Biochemist: The target is a sucrose phosphatase-like domain-containing protein: MEENKVSKSIAAGKVLAHLNISREEAMAFGDGENDIDLLEYVGLGIAMGNGGERIKQSADYVTLRASEDGITHALKKFEIIE

The starting design is an 85-residue minibinder: QKISKIRIFGKDLDDEDDNDYLFVIYIQPGKKRRAILVTIDKNDKDALKDFKKAAEKLIKEAKESGLSVKKVDESLGGESITVDV

Structure prediction before any mutation:
């Protein structure tokens, strides 16, 4: 089935629809080229510091590496957590 | 405009080049960003640790705001905590 090729933004869209949340109200993290569609889909796409060049170029923000707590760092930067 | 609901769950995303979970954190109050989506390779220990740390901090902040934790949902390899306000 075609879900094997472009599943992340489709899966995200289904979840957001169930939650009645617009894509502009979502943020996403990824590190590989297969995550680019998800990052471009959401209103705030964040590339991990350990990600490749293409996903970093597509992202709205590049956070620290996962080994450096990059997800936590970005959540603090965008005021999701204190 | 406090956190009124947190749901953290994993979804197995099998495709040709990917062996990932999709973790979803749902935050409903009047924040600009109300959903946080994280894709993590099942074998990426650093990313799993980073995500777990971030999720635990979100849960702790919800509890400090007086929210009760009613349920943990373990579907698709993740934790799901629904916190009603």
């Amino acid at each position: 089935m075609e879900e094997n090729k472009v599943s992340k933004s489709i899966a995200a869209g289904k979840v957001l629809a169930h939650l009645n949340i617009s894509r502009e109200e979502a943020m996403a993290f990824g590190d590989g080229e297969n995550d680019i569609d998800l990052l471009e889909y959401v209103g705030l796409g964040i590339a991990m510091g350990n990600g490749g060049e293409r996903i970093k170029q597509s992202a709205d923000y590049v956070t620290l590496r996962a080994s450096e707590d990059g997800i936590t760092h970005a959540l603090k930067k965008f005021e999701i957590i204190e | 405009q406090k956190i009124s609901k947190i749901r953290i769950f994993g979804k197995d995303l099998d495709d040709e080049d990917d062996n990932d979970y999709l973790f979803v954190i749902y935050i409903q109050p009047g924040k600009k960003r109300r959903a946080i989506l994280v894709t993590i390779d099942k074998n990426d220990k650093d990313a799993l640790k980073d995500f777990k740390k971030a999720a635990e901090k979100l849960i702790k902040e919800a509890k400090e705001s007086g929210l009760s934790v009613k349920k943990v949902d373990e579907s698709l390899g993740g934790e799901s905590i629904t916190v009603d306000v």

How does it sit?

Structural biologist: All the structures and binding effects we discuss are computed, not measured. The binder's third strand pairs with the target backbone at Glu25, Met27 and Phe29. Its first two strands cover the target helix bearing Lys8, Val15 and Leu19, while its first helix lies against target Ile71 and Ile81.

Biochemist: What does the mutant D17I+V38M do?

Structural biologist: Predicted affinity decreases. Binder Ile17 gives its loop new contacts with target Ser7 and Lys8, and Met38, in the third strand, reaches beyond target Phe29 to Ile71. However, binder Leu13 and Asp20 stop packing against that lysine. Neither substitution can be blamed separately.

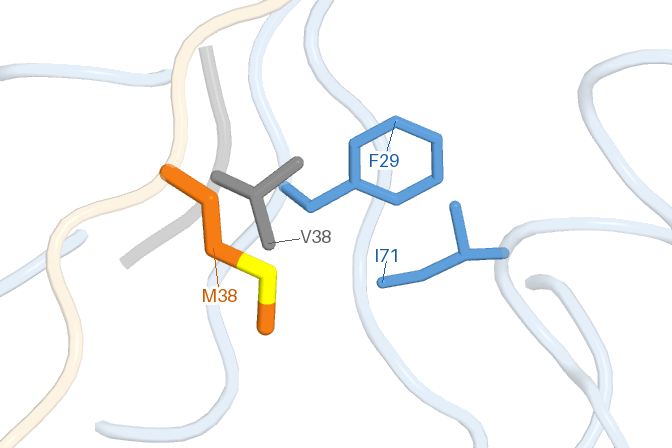
V38M beside target Phe29 and Ile71, with the old side chain gray, the new one orange and target residues blue. Dashes in these pictures mark polar contacts in a single prediction; only those that persist from model to model count as bonds in the text.

Biochemist: And E61K, in the first helix?

Structural biologist: Predicted affinity is essentially unchanged. A salt bridge replaces the like-charge pairing with target Glu82, but packing against target Ile81 and Glu82 goes, along with a hydrogen bond. These effects may cancel.

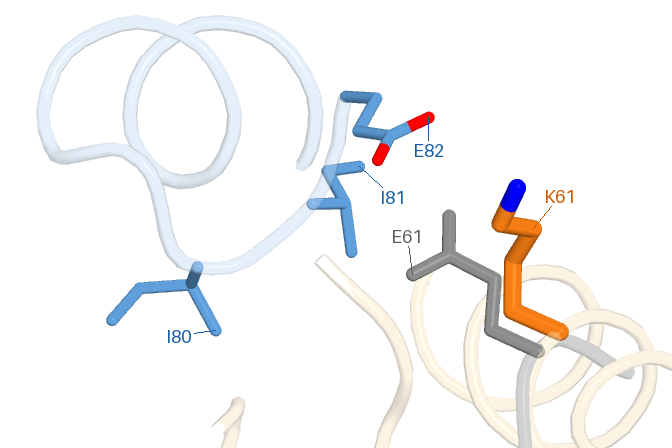
E61K with target Ile80, Ile81 and Glu82.

Biochemist: What about D14H?

Structural biologist: It is predicted to be harmless. This loop aspartate only grazes target Asn4, and histidine finds no lasting partner.

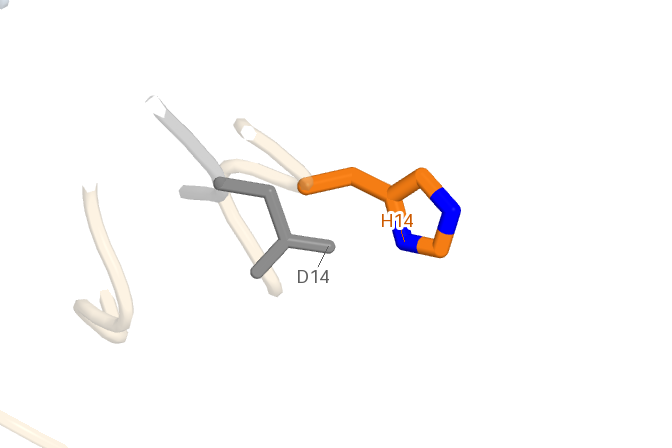
D14H, with no target residue near enough to show.

Biochemist: How does Y26M+D50T fare?

Structural biologist: The calculation strongly disfavors it. On the binder's second strand, Met26 keeps the tyrosine's contacts with target Leu19 and Ile21. In its helix, Thr50 loses all the aspartate's contacts, including hydrogen bonds to target Gly70, Ile71 and Thr72. That loss is a plausible cause, though the pair doesn't isolate it.

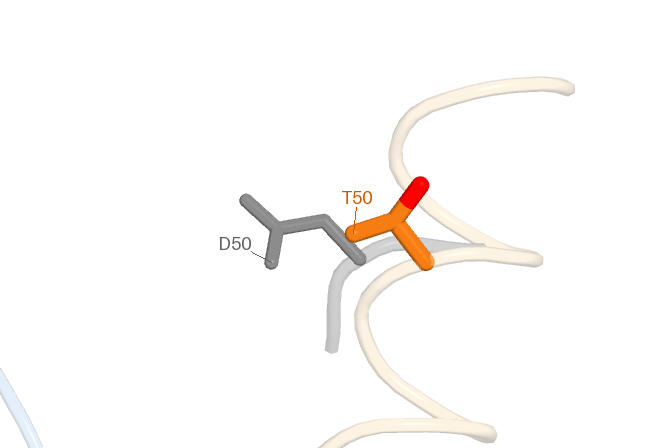
D50T, with the old binder overlaid on the new pose and no target residue within drawing range.

Biochemist: And F9V+G10V, in the first strand?

Structural biologist: The calculation is indifferent. Binder Phe9's contact with target Val15 disappears and neither valine engages the target, so that contact appears dispensable.

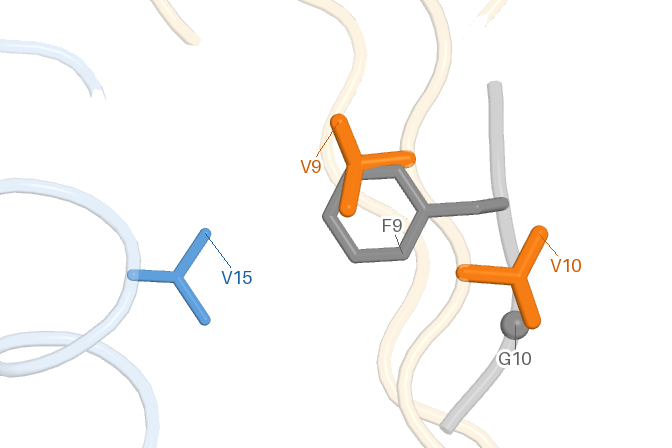
F9V+G10V with target Val15.

Biochemist: What happens with T39V, in the third strand?

Structural biologist: Predicted affinity increases, and this mutant becomes the working design. Valine gives up threonine's hydrogen bond to target Asp35, still rests against target Lys8, and pairs backbone to backbone with target Phe29. A nonpolar, strand-favoring residue may settle this end of the sheet.

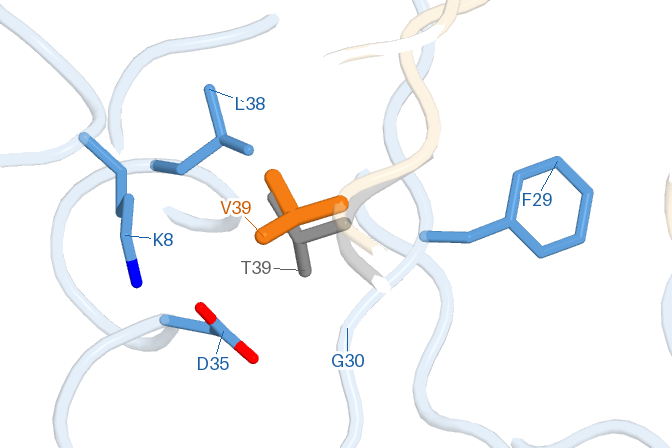
T39V among target Lys8, Phe29, Asp35 and Leu38.

Biochemist: What about A35E+E61Q?

Structural biologist: Predicted affinity decreases sharply. Binder Gln61 preserves the glutamate's packing and hydrogen bond, so suspicion falls on binder Glu35. It keeps the strand pairing but brings bulk and negative charge next to target Glu25.

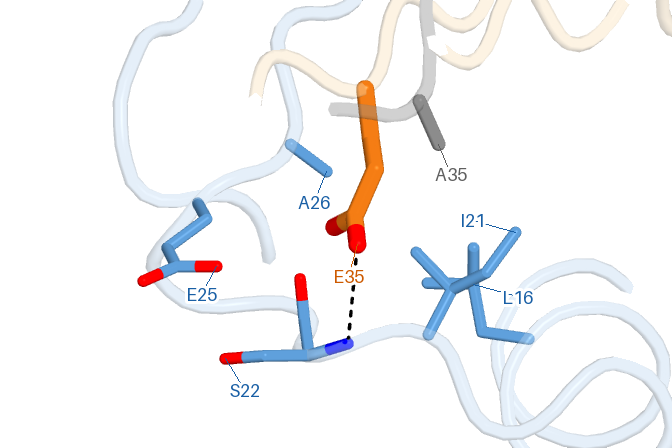
A35E near target Leu16, Ile21, Glu25 and Ala26.

Biochemist: And A35R?

Structural biologist: It is predicted to be very harmful. Alanine fits against target Ile21 within the paired strand, whereas the arginine mutant cannot be placed reliably. With either charge faring badly, limited room is the likelier explanation.

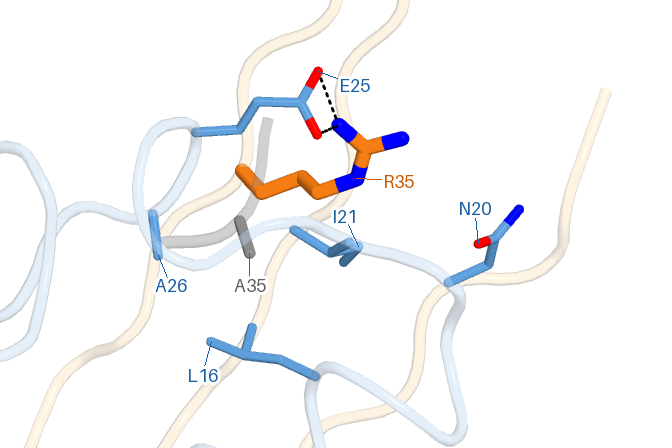
A35R near target Leu16, Ile21 and Glu25.

Biochemist: How about L37V, further along that strand?

Structural biologist: The calculation disfavors it. Valine retains the backbone bonds to target Met27 and Phe29 and the packing against Ala28, and adds target Leu38. Binder Lys11 loses touch with target Val15, but the contacts offer no clear explanation.

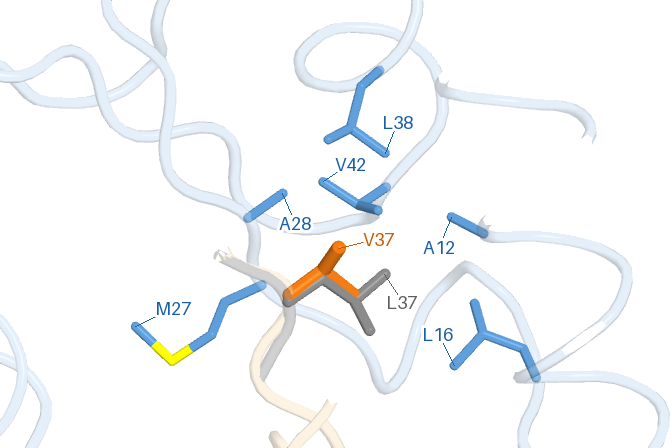
L37V with target Ala12, Met27, Ala28 and Leu38.

Biochemist: What does V39S do?

Structural biologist: Predicted affinity decreases, although serine keeps the backbone pairing and hydrogen bonds to target Lys8 and Asp35. Valine outperforms both serine and threonine, suggesting that nonpolar packing is worth more here than a hydroxyl, which must shed water to bind.

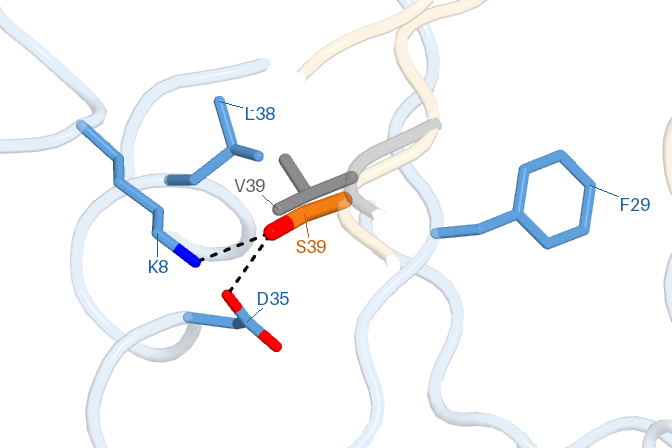
V39S with target Lys8, Phe29 and Asp35.

Biochemist: And D20E, in the second strand?

Structural biologist: Predicted affinity hardly moves. The longer acid keeps the salt bridge to target Lys8, while lying near the like-charged target Asp35.

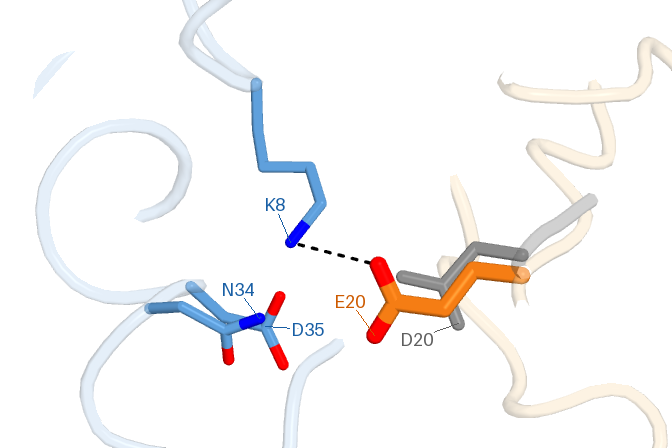
D20E beside target Lys8, Asn34 and Asp35.

Biochemist: What about P29R+R34I?

Structural biologist: Predicted affinity increases greatly, and both substitutions join the working design. On the third strand, binder Arg34 only brushes the target, whereas Ile34 nestles against its hydrophobic Met27 and Ile80. On the second, binder Pro29 has no stable contact, whereas Arg29 hydrogen bonds to the backbone of target Ile80. Either or both could supply the gain.

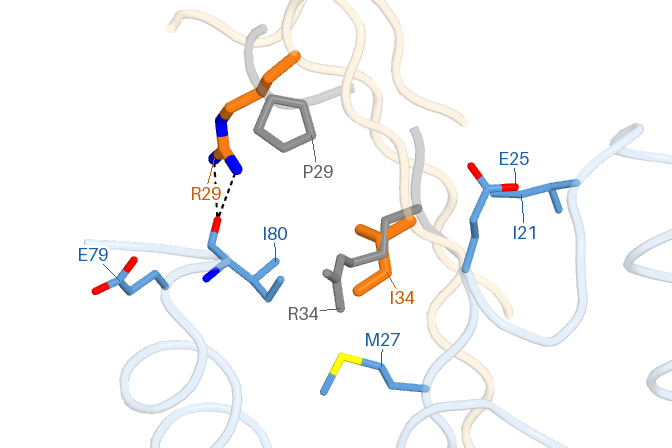
P29R+R34I with target Met27, Glu79 and Ile80.

Biochemist: How does D50Y fare?

Structural biologist: It is predicted to be harmful. Tyrosine exchanges the hydrogen bonds to target Gly70 and Ile71 for packing against Ala66 and Ser67. Binder Asp46 loses those same partners, and binder Val39 loses its backbone bond, so the large ring may shift the fit.

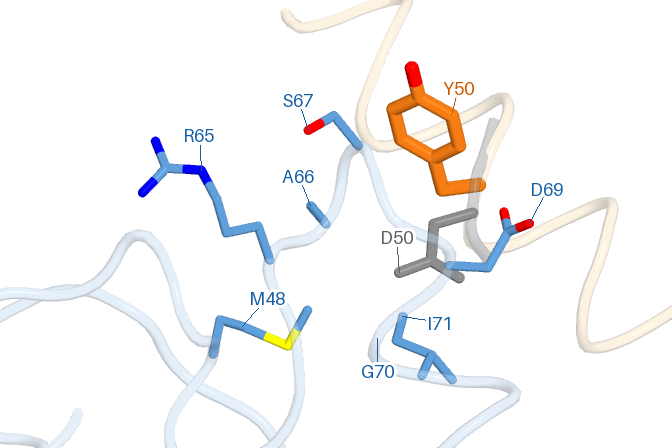
D50Y among target Ala66, Ser67, Gly70 and Ile71.

Biochemist: And D20S+K71P?

Structural biologist: The pair is neutral in the calculation. Binder Ser20 only skims target Lys8, so the lost salt bridge seems unnecessary. Binder position 71, in a loop, makes no steady contact either way.

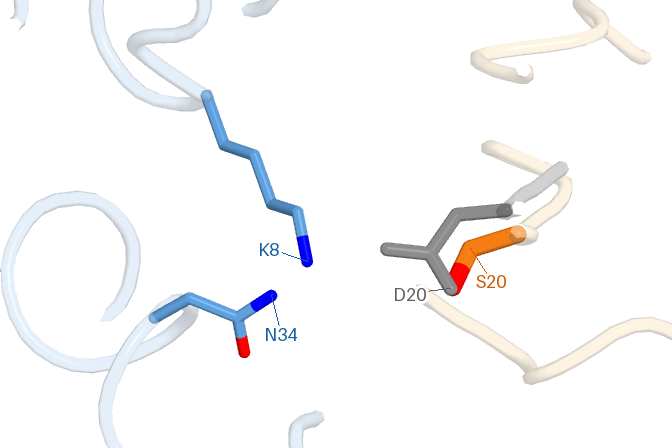
D20S with target Lys8 and Asn34.

Biochemist: What does R7F+V38M do?

Structural biologist: Predicted affinity decreases. On the first strand, binder Phe7 makes less contact with target Leu19 than arginine does, while binder Met38 again adds target Ile71 to Phe29. Both mutants containing V38M are disfavored, which casts doubt on methionine without isolating it.

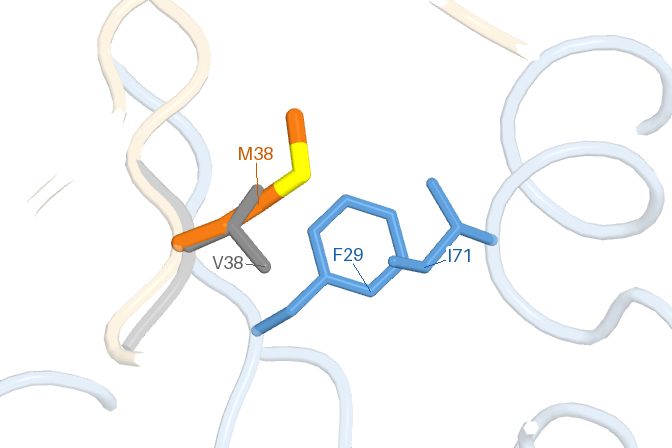
V38M with target Phe29 and Ile71.

Biochemist: And A35I+L37V?

Structural biologist: The calculation disfavors this pair. Binder Ile35 reaches target Leu16 but loses the backbone bond to Glu25, and binder Val37 lacks leucine's contact with target Ala12. L37V alone is already predicted to be harmful, so isoleucine's share is uncertain.

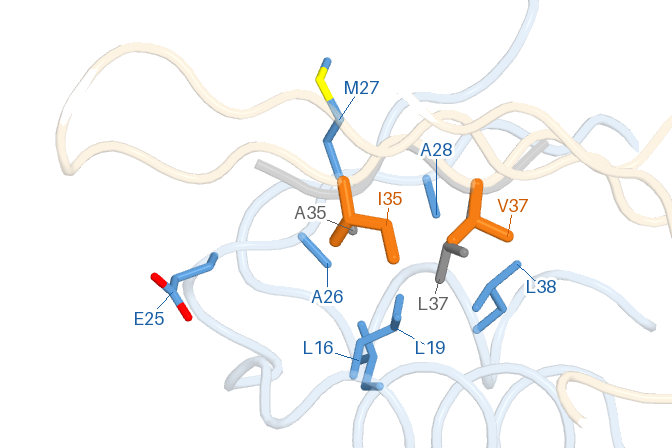
A35I+L37V with target Leu16, Glu25, Met27 and Ala28.

Biochemist: What about D50A?

Structural biologist: It is predicted to be harmless. Alanine gives up the hydrogen bonds but touches target Ala66 and Ile71 and removes a negative charge beside target Asp69. Lost hydrogen bonds alone therefore seem insufficient to explain the threonine and tyrosine mutants; branching or bulk may matter more.

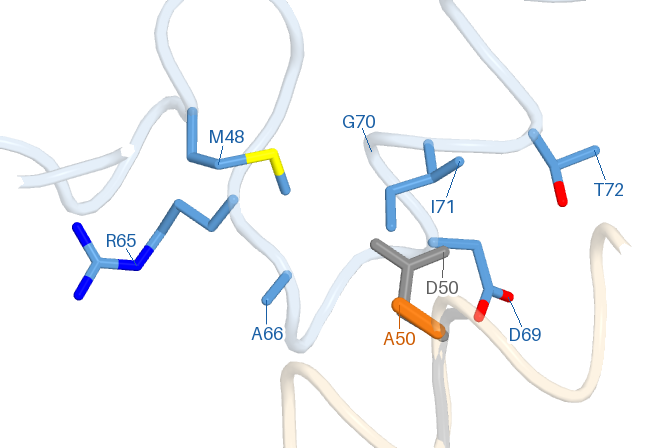
D50A among target Ala66, Asp69, Gly70 and Ile71.

Biochemist: And K53N+D73L?

Structural biologist: Predicted affinity stays about level. The binder's helix loses the salt bridge from Lys53 to target Asp69, perhaps too exposed to contribute much. Binder loop position 73 has no steady partner before or after.

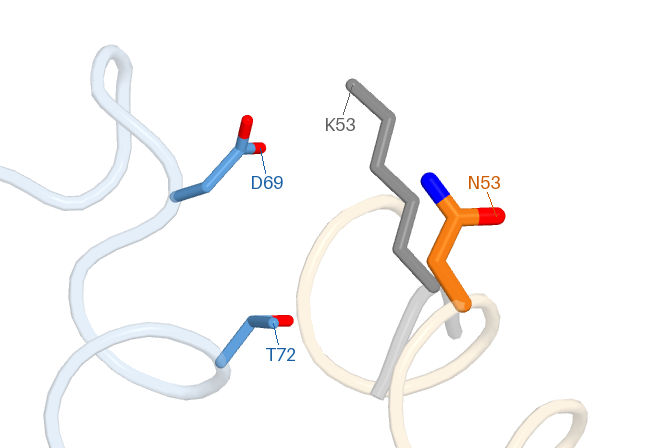
K53N with target Asp69 and Thr72.

Biochemist: Which design comes out best overall?

Structural biologist: The one carrying P29R+R34I+T39V, with none of the neutral substitutions retained. The calculation strongly favors it over the start and models its interface confidently.

Its sequence is: QKISKIRIFGKDLDDEDDNDYLFVIYIQRGKKRIAILVVIDKNDKDALKDFKKAAEKLIKEAKESGLSVKKVDESLGGESITVDV

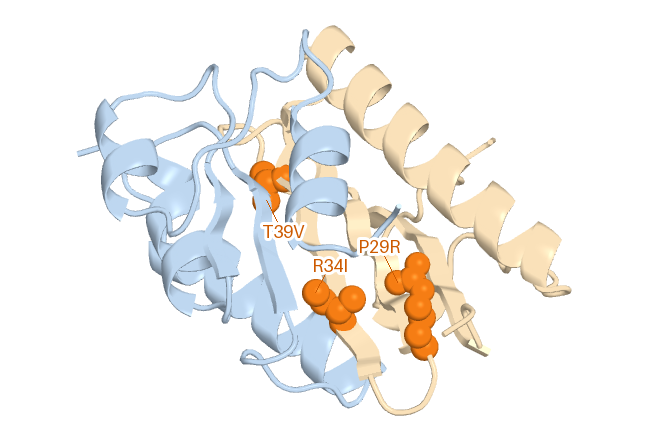
The final complex, with the target pale blue, the binder pale orange and the P29R+R34I+T39V side chains as orange spheres.

Biochemist: So what does this target want from a binder?

Structural biologist: The predictions favor a nonpolar strand paired with the target backbone from Glu25 to Phe29. On one face, binder Ile34, Ile36 and Val38 cover target Met27, Phe29, Leu75 and Ile80. On the other, the preferred binder residues are a small Ala35, Leu37 rather than valine, and Val39 rather than a hydroxyl-bearing residue. Binder Arg29 adds a hydrogen bond alongside, though its benefit cannot be separated from that of Ile34. In the binder's helix, position 50 accepts aspartate or alanine.

The predictions argue against long, charged side chains at binder position 35 and a bulky ring at 50, and less certainly against threonine at 50 and methionine at 38. The salt bridges from binder Asp20 and Lys53 each appear expendable, so the calculation favors a snug fit along the paired strand over charge pairs around it.